Designing a small binder for the flank of a plant superoxide dismutase

How do you hold on to a protein surface where greasy side chains, charges and exposed backbone all lie side by side? A partner has to cover the hydrophobic parts, and wherever it pushes water off a polar group, it should offer something in return. That is our problem with superoxide dismutase from the Paniceae grasses, and our tool is a minibinder of 93 residues.

Here is the target: MAGKAGGLKGVALIGGGANSTVAGALHFFQDPSTGYTEVRGRVTGLSPGMHGFHIHVFGDTTNGCNSTGPHFNPHNKPHGAPIDDQRHVGDLGNIVANKDGVAEVLIRDLQISLSGPHSILGRAVVVHADPDDLGRGKHACITTAIIL

And here is the starting binder: GRIIEITLLIKYDKEKDTYIITNLNSKGKVLREVEAPADHDVVIAQAASSAYPDLGPYIDISEKTFINEMIEILRVKLKENPDEVEIKLRFVQ

The predicted pose of the binder on its target:
């Protein structure tokens, strides 16, 4: 897993289930000197436009997205400034698929980590059919993968 | 009320032929950086949603509304200056 000079690594291999064309690989790298975690990869087979992109608590894909649990939110209560109290550590926003259905993913984020008690290793990354805007209705998760 | 500020900065990187979308807090610390292909429709969509995870817990604006408003602003600003856009987002909690 972390087998490198200067950083920790993870990978999530995205593959669609039956009747899904969504595929990809996401590579995670954390530079301990900066504290930022980079997520780099490509996801193909998406409808053009925005797709919610989240980390869920459980790396349990035995029932697809339904077994992955809620969004990873290790800071359940606000304590002060927005930066110090990020209730949606697992919310990485949206990824955007171009007209060919390809999302090029390159995100450097301060809040996710591959080390410590809030490590995302062993948890699930989830891609949704739509932006996760309202959160009140059905969410169509189209793919998920365990971060190893 | 408390003031929540995020600076959204979009810069074209001609060596990579990509756009770098950066969210900074009020103290100038980078919270998140996203690199997007130099396709204005992709860049606008990516940037429009970029700051919401850092703002949404603290504001009474839905993500859909936020994104729609930001798309309108970004389309105009990126057309005016394709090399650099800076937007300061300020809300009173």
């Amino acid at each position: 897993m972390a087998g490198k000079a200067g950083g920790l690594k993870g990978v999530a291999l995205i593959g669609g289930g039956a009747n899904s064309t969504v595929a990809g690989a996401l590579h995670f790298f954390q530079d301990p000197s900066t504290g930022y975690t980079e997520v780099r990869g490509r996801v193909t087979g998406l409808s053009p436009g925005m797709h919610g992109f989240h980390i869920h608590v459980f790396g349990d894909t035995t029932n697809g997205c339904n077994s992955t649990g809620p969004h990873f939110n290790p800071h359940n209560k606000p304590h002060g400034a927005p930066i110090d109290d990020q209730r949606h550590v697992g919310d990485l926003g949206n990824i955007v698929a171009n007209k060919d259905g390809v999302a090029e993913v390159l995100i450097r984020d301060l809040q996710i980590s591959l080390s410590g008690p809030h490590s995302i290793l062993g948890r699930a990354v989830v891609v949704h059919a739509d932006p996760d805007d309202l959160g009140r209705g059905k969410h169509a998760c189209i793919t998920t993968a365990i971060i190893l | 009320g408390r003031i929540i500020e995020i600076t959204l900065l979009i810069k074209y990187d001609k060596e990579k032929d990509t756009y770098i979308i950066t969210n900074l807090n009020s103290k100038g610390k980078v919270l998140r950086e996203v690199e997007a292909p130099a396709d204005h429709d992709v860049v606008i969509a990516q940037a429009a949603s970029s700051a919401y995870p850092d703002l949404g817990p603290y504001i009474d604006i839905s993500e859909k509304t936020f994104i729609n408003e930001m798309i309108e602003i970004l389309r105009v600003k990126l057309k005016e200056n394709p090399d650099e856009v800076e937007i300061k987002l300020r809300f009173v909690q």

All the structures are computed, so read every effect on binding as a prediction from those models, never as a measurement.

At the outset, the binder's third strand pairs with a target strand, with backbone hydrogen bonds from binder L31, E33 and E35 to target L110, R108 and L106. Alongside, the binder's first helix lies across target M50, N94 and V96. At each step a script makes one or more swaps in the baseline, the best design so far, and we compare the two.

We begin with A45F. Binder A45 sits in the first helix, against target M50 and V96. Assuming the binder acquires A45F, the complex is predicted to be far less stable. No reliable pose emerges, so there are no new contacts to inspect. A hydrophobic ring looks like a natural partner for methionine and valine, but it is probably too broad and rigid for the space. We keep the alanine.

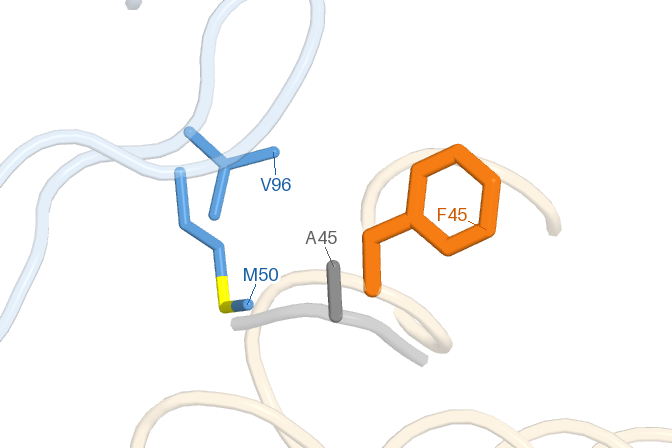
A45F beside target M50 and V96, with the old side chain in gray, the new one in orange and target residues in blue. Each close-up shows one of several predicted models, with close polar atoms joined by dashes; the text follows the consensus of the predictions, so the two can differ.

Next is E33W, in the pairing strand. Binder E33 meets target R108 through both a backbone hydrogen bond and a salt bridge. Think of E33W as a roughly neutral edit for predicted binding. The backbone bond survives and the tryptophan lies against R108, while binder R32 leaves target I107 and bonds to the backbone of target L92. Contact between ring and arginine may make up for the lost charge pair. The baseline stays.

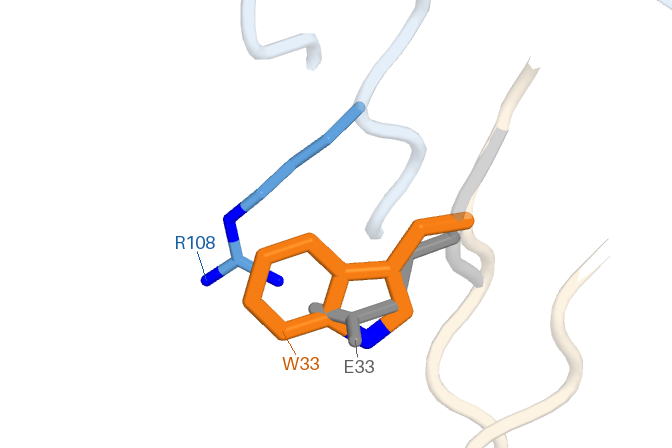
E33W with target R108.

Now take V42K+E63Q. Binder V42, in the first helix, rests on target V96 and N98. Binder E63, in the second, hydrogen-bonds to target N94 and lies against D132 and D133, close to the latter's negative charge. With this pair, the modelled binder holds the target far less firmly, and it has no dependable pose. Removing a like charge sounds helpful and crowding a lysine against valine sounds costly, but this step cannot separate the two. Neither is kept.

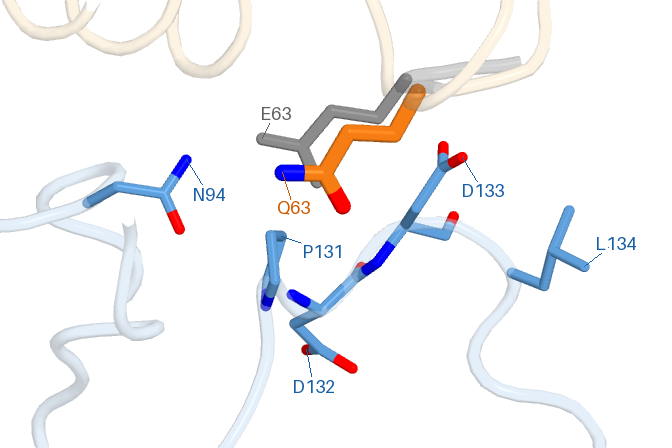
E63Q near target N94, D132 and D133, with the variant laid onto the earlier design's pose.

In I71D, we change a residue of the binder's second helix that only grazes target M50. Once the binder has this swap, the complex is expected to be less stable. The aspartate finds no lasting partner, and the pose shifts. Some contacts appear, including a hydrogen bond from binder S49 to target N94, but binder R32 loses its salt bridge to target D109, E63 its bond to N94, and I67 its contact with M50. Perhaps the isoleucine helps seat the helix, a job a small charged group would do poorly. We stay with I71.

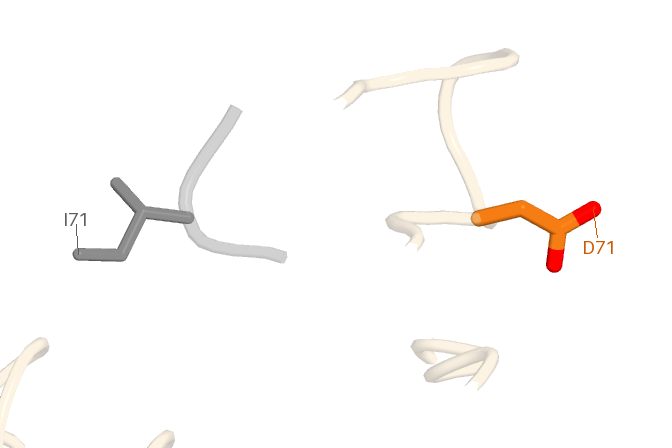
I71D, with the old binder laid onto the new pose and no target residue close enough to draw.

That brings us to V92E, in the binder's fourth strand, where the valine makes no consistent contact with the target. Think of V92E as a predicted upgrade to binding. The glutamate makes no consistent contact either. Elsewhere, binder N25 gains a hydrogen bond to target D84, and the backbone of binder G56 gains one to target R136. Any effect seems indirect, and the contacts do not tell us how it arises. V92E joins the baseline.

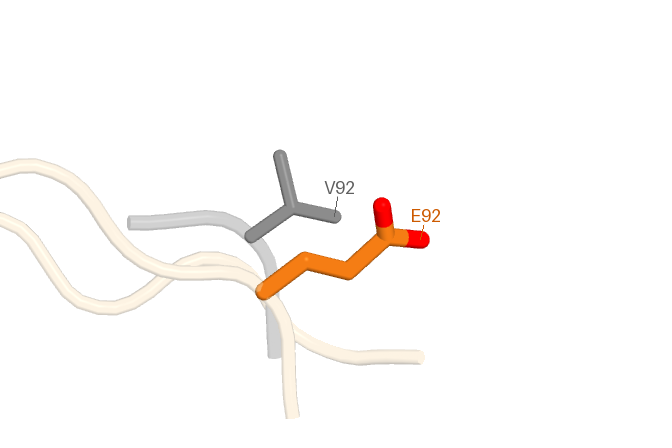
V92E, with no target residue close enough to draw.

Consider V42F, which replaces the binder valine resting on target V96 and N98. With V42F, the binder is predicted to hold the target much less firmly, and no trustworthy pose is found. Phenylalanine keeps the position hydrophobic, so I suspect size: the helix may sit too close here to admit a ring. The valine stays.

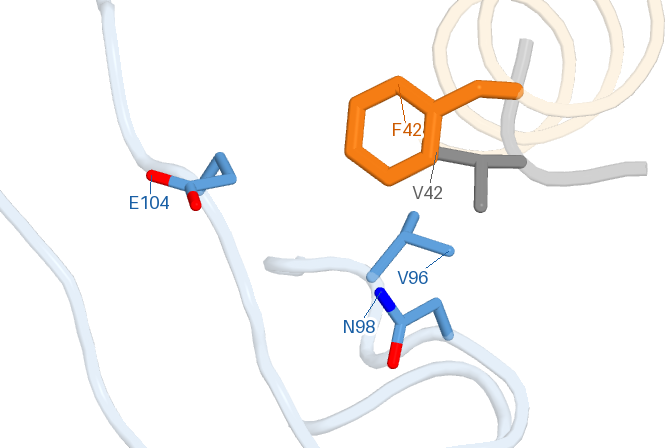
V42F among target V96, N98 and E104.

Near the binder's N terminus comes R2V. In the current baseline, this arginine bonds to the backbone of target G80 and A81 and touches P82. Assuming the binder acquires R2V, the computed complex is about as stable as before. The valine has no steady partner, and binder I4 and N25 also let go of target I83 and D84. These peripheral contacts probably contribute little, as water can readily take their place. The baseline is unchanged.

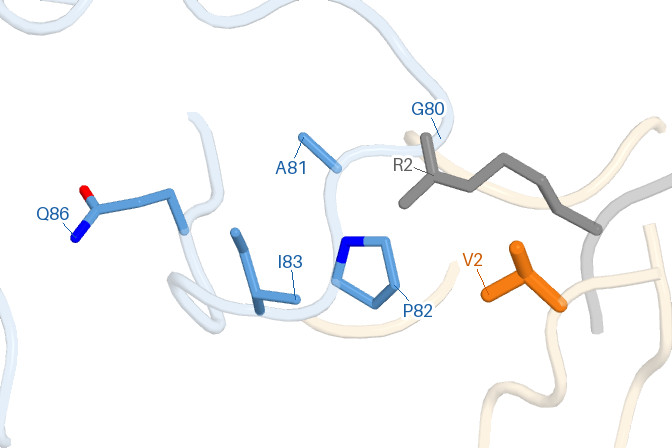
R2V next to target G80, A81, P82, I83 and Q86.

With A45I, we return to the binder alanine facing target M50 and V96. Think of this swap as a large downgrade to predicted binding. Isoleucine still touches both residues, but hydrogen bonds disappear farther away, from binder N25, G56 and E63 to target D84, R136 and D132. Isoleucine branches right next to the backbone, and bulk there may stop the helix from settling. We discard it.

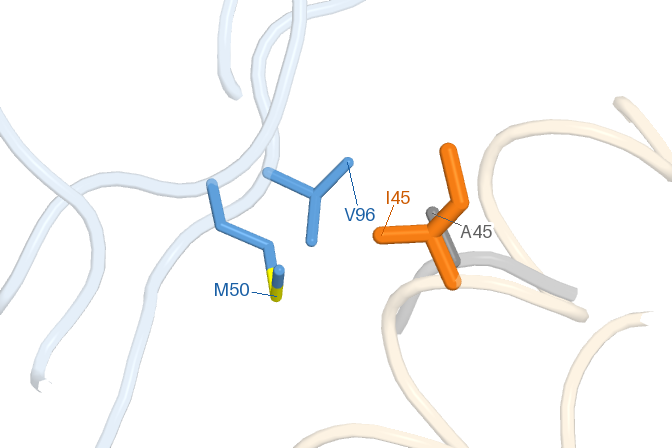
A45I against target M50 and V96.

Then comes E33D+A45V, changing the binder glutamate paired with target R108 and the alanine over target M50 and V96. With both swaps, the modelled binder holds the target far less firmly, with no convincing pose. Valine branches as isoleucine does, which makes it a suspect. But aspartate is shorter than glutamate and less suited to a strand, so we cannot assign the blame. Both are dropped.

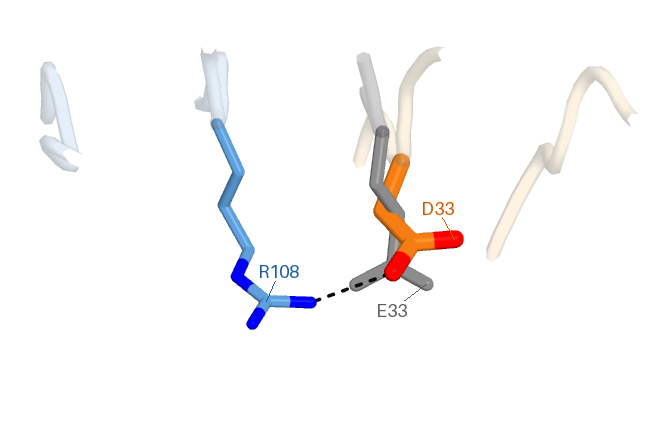
E33D with target R108.

What about A45K, at that same binder alanine against target M50 and V96? Given this swap, the complex is predicted to be more stable. Lysine touches both residues, and binder P53 picks up target D91, although binder Y52 and P57 leave target L134 and G56 loses its bond to R136. Shape offers a plausible explanation. Unlike a ring or a branched side chain, a slender, flexible chain can lay its carbons on the patch and bend its charged tip toward water. A45K enters the baseline.

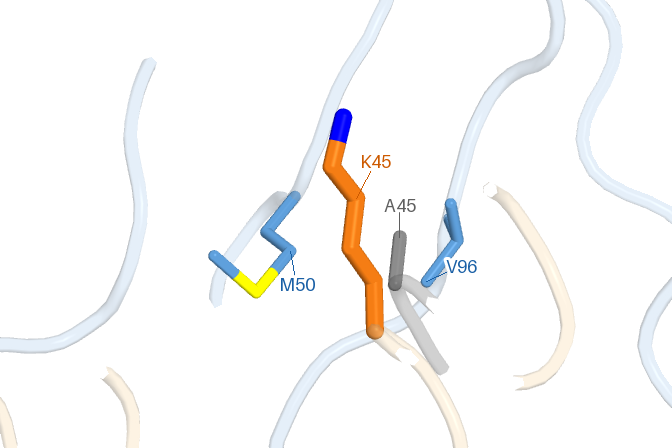
A45K against target M50 and V96.

Next we have A36Q+D54F. Binder A36 is in the pairing strand and D54 in the first helix, and neither has a steady target contact. Think of the pair as an upgrade to modelled binding. Q36 bonds to the backbone of target E104, and F54 lies against target R87. Binder R32 adds bonds to the backbone of target D91 and L92, while S49 packs less against target N94. Glutamine can reach backbone that alanine cannot, and aromatic rings suit arginine, so either swap could be helping. Both are carried forward.

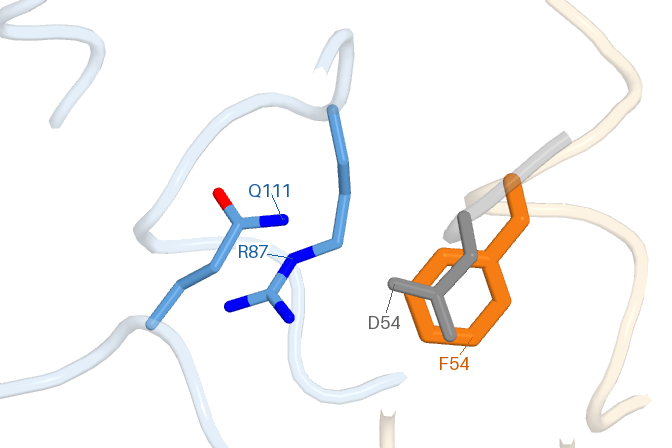
D54F near target R87 and Q111.

Now V42K comes by itself, again replacing the binder valine on target V96 and N98. With V42K, the binder is expected to hold the target far less firmly, and again no reliable pose appears. So this swap could account for the earlier V42K+E63Q result, leaving the effect of E63Q unknown. Since lysine and phenylalanine both fare badly, this spot seems to need something compact. We retain V42.

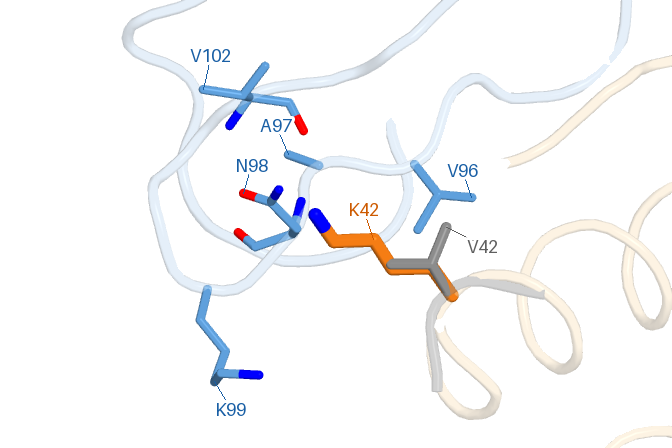
V42K near target V96, N98 and V102, with the variant laid onto the earlier design's pose.

Turn to N25Y, in a binder loop where the asparagine by now has no lasting target contact. Assuming the binder acquires N25Y, the predicted complex is about as stable as before. The tyrosine settles against target I83, as do binder I6 and F54, but F54 gives up target R87. It looks like one contact traded for another, and the baseline stands.

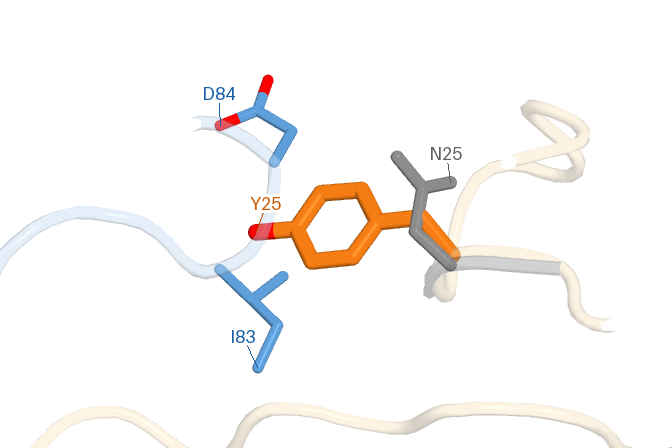
N25Y beside target I83 and D84.

K45E reverses the charge of the binder lysine lying on target M50 and V96. Think of it as essentially neutral for predicted binding. Glutamate touches the same residues, and elsewhere binder E63 comes near the like charge of target D132. The result supports the shape argument: both side chains start with an unbranched run of carbons, and the sign at the tip seems to matter little. We keep K45.

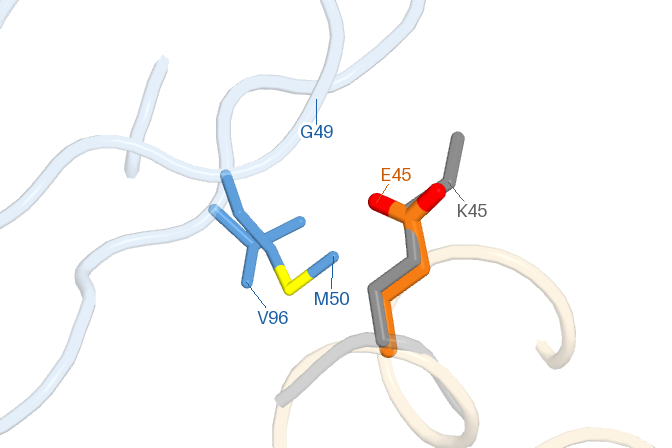
K45E with target G49, M50 and V96.

In Y58Q, we replace a binder loop tyrosine that leans on target I83 and Q86. With Y58Q, the modelled binder holds the target about as firmly. The glutamine bonds to the backbone of I83, which may compensate for the ring's lost packing. The baseline keeps its tyrosine.

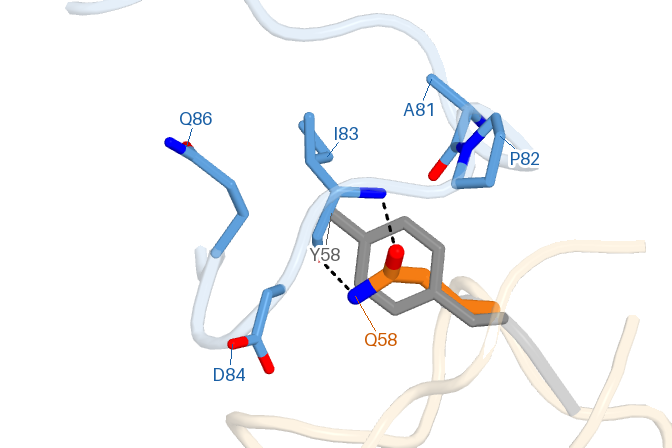
Y58Q near target I83, D84 and Q86.

The best design overall therefore carries A36Q+A45K+D54F+V92E. Its interface is modelled with confidence, and it is predicted to bind far better than the starting design.

Here is its sequence: GRIIEITLLIKYDKEKDTYIITNLNSKGKVLREVEQPADHDVVIKQAASSAYPFLGPYIDISEKTFINEMIEILRVKLKENPDEVEIKLRFEQ

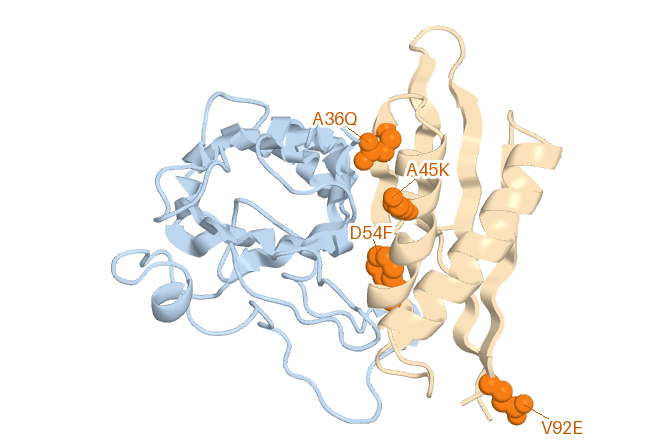
The whole final complex, with the target in pale blue, the binder in pale orange and side chains that differ from the start as orange spheres.

So what does this target want? The predictions favor a binder that pairs its strand backbone with target L106, R108 and L110, with binder R32 reaching target D109 and the backbone of D91 and L92. Binder position 33 accepts glutamate or tryptophan. Glutamine at 36 and phenylalanine at 54 are favored as a pair, and glutamate at 92 is favored for reasons that remain unclear. Around target I83, binder positions 2, 25 and 58 tolerate the swaps tried without a clear gain.

The most demanding region is where the binder's first helix crosses target M50, V96 and N98. There the predictions favor a compact valine at binder position 42 and a flexible, unbranched lysine or glutamate at 45. They argue against lysine or phenylalanine at 42, against a ring or a branch next to the backbone at 45, and against aspartate at 71, near the edge of M50. On this patch, the shape of a side chain appears to count for more than how hydrophobic it is.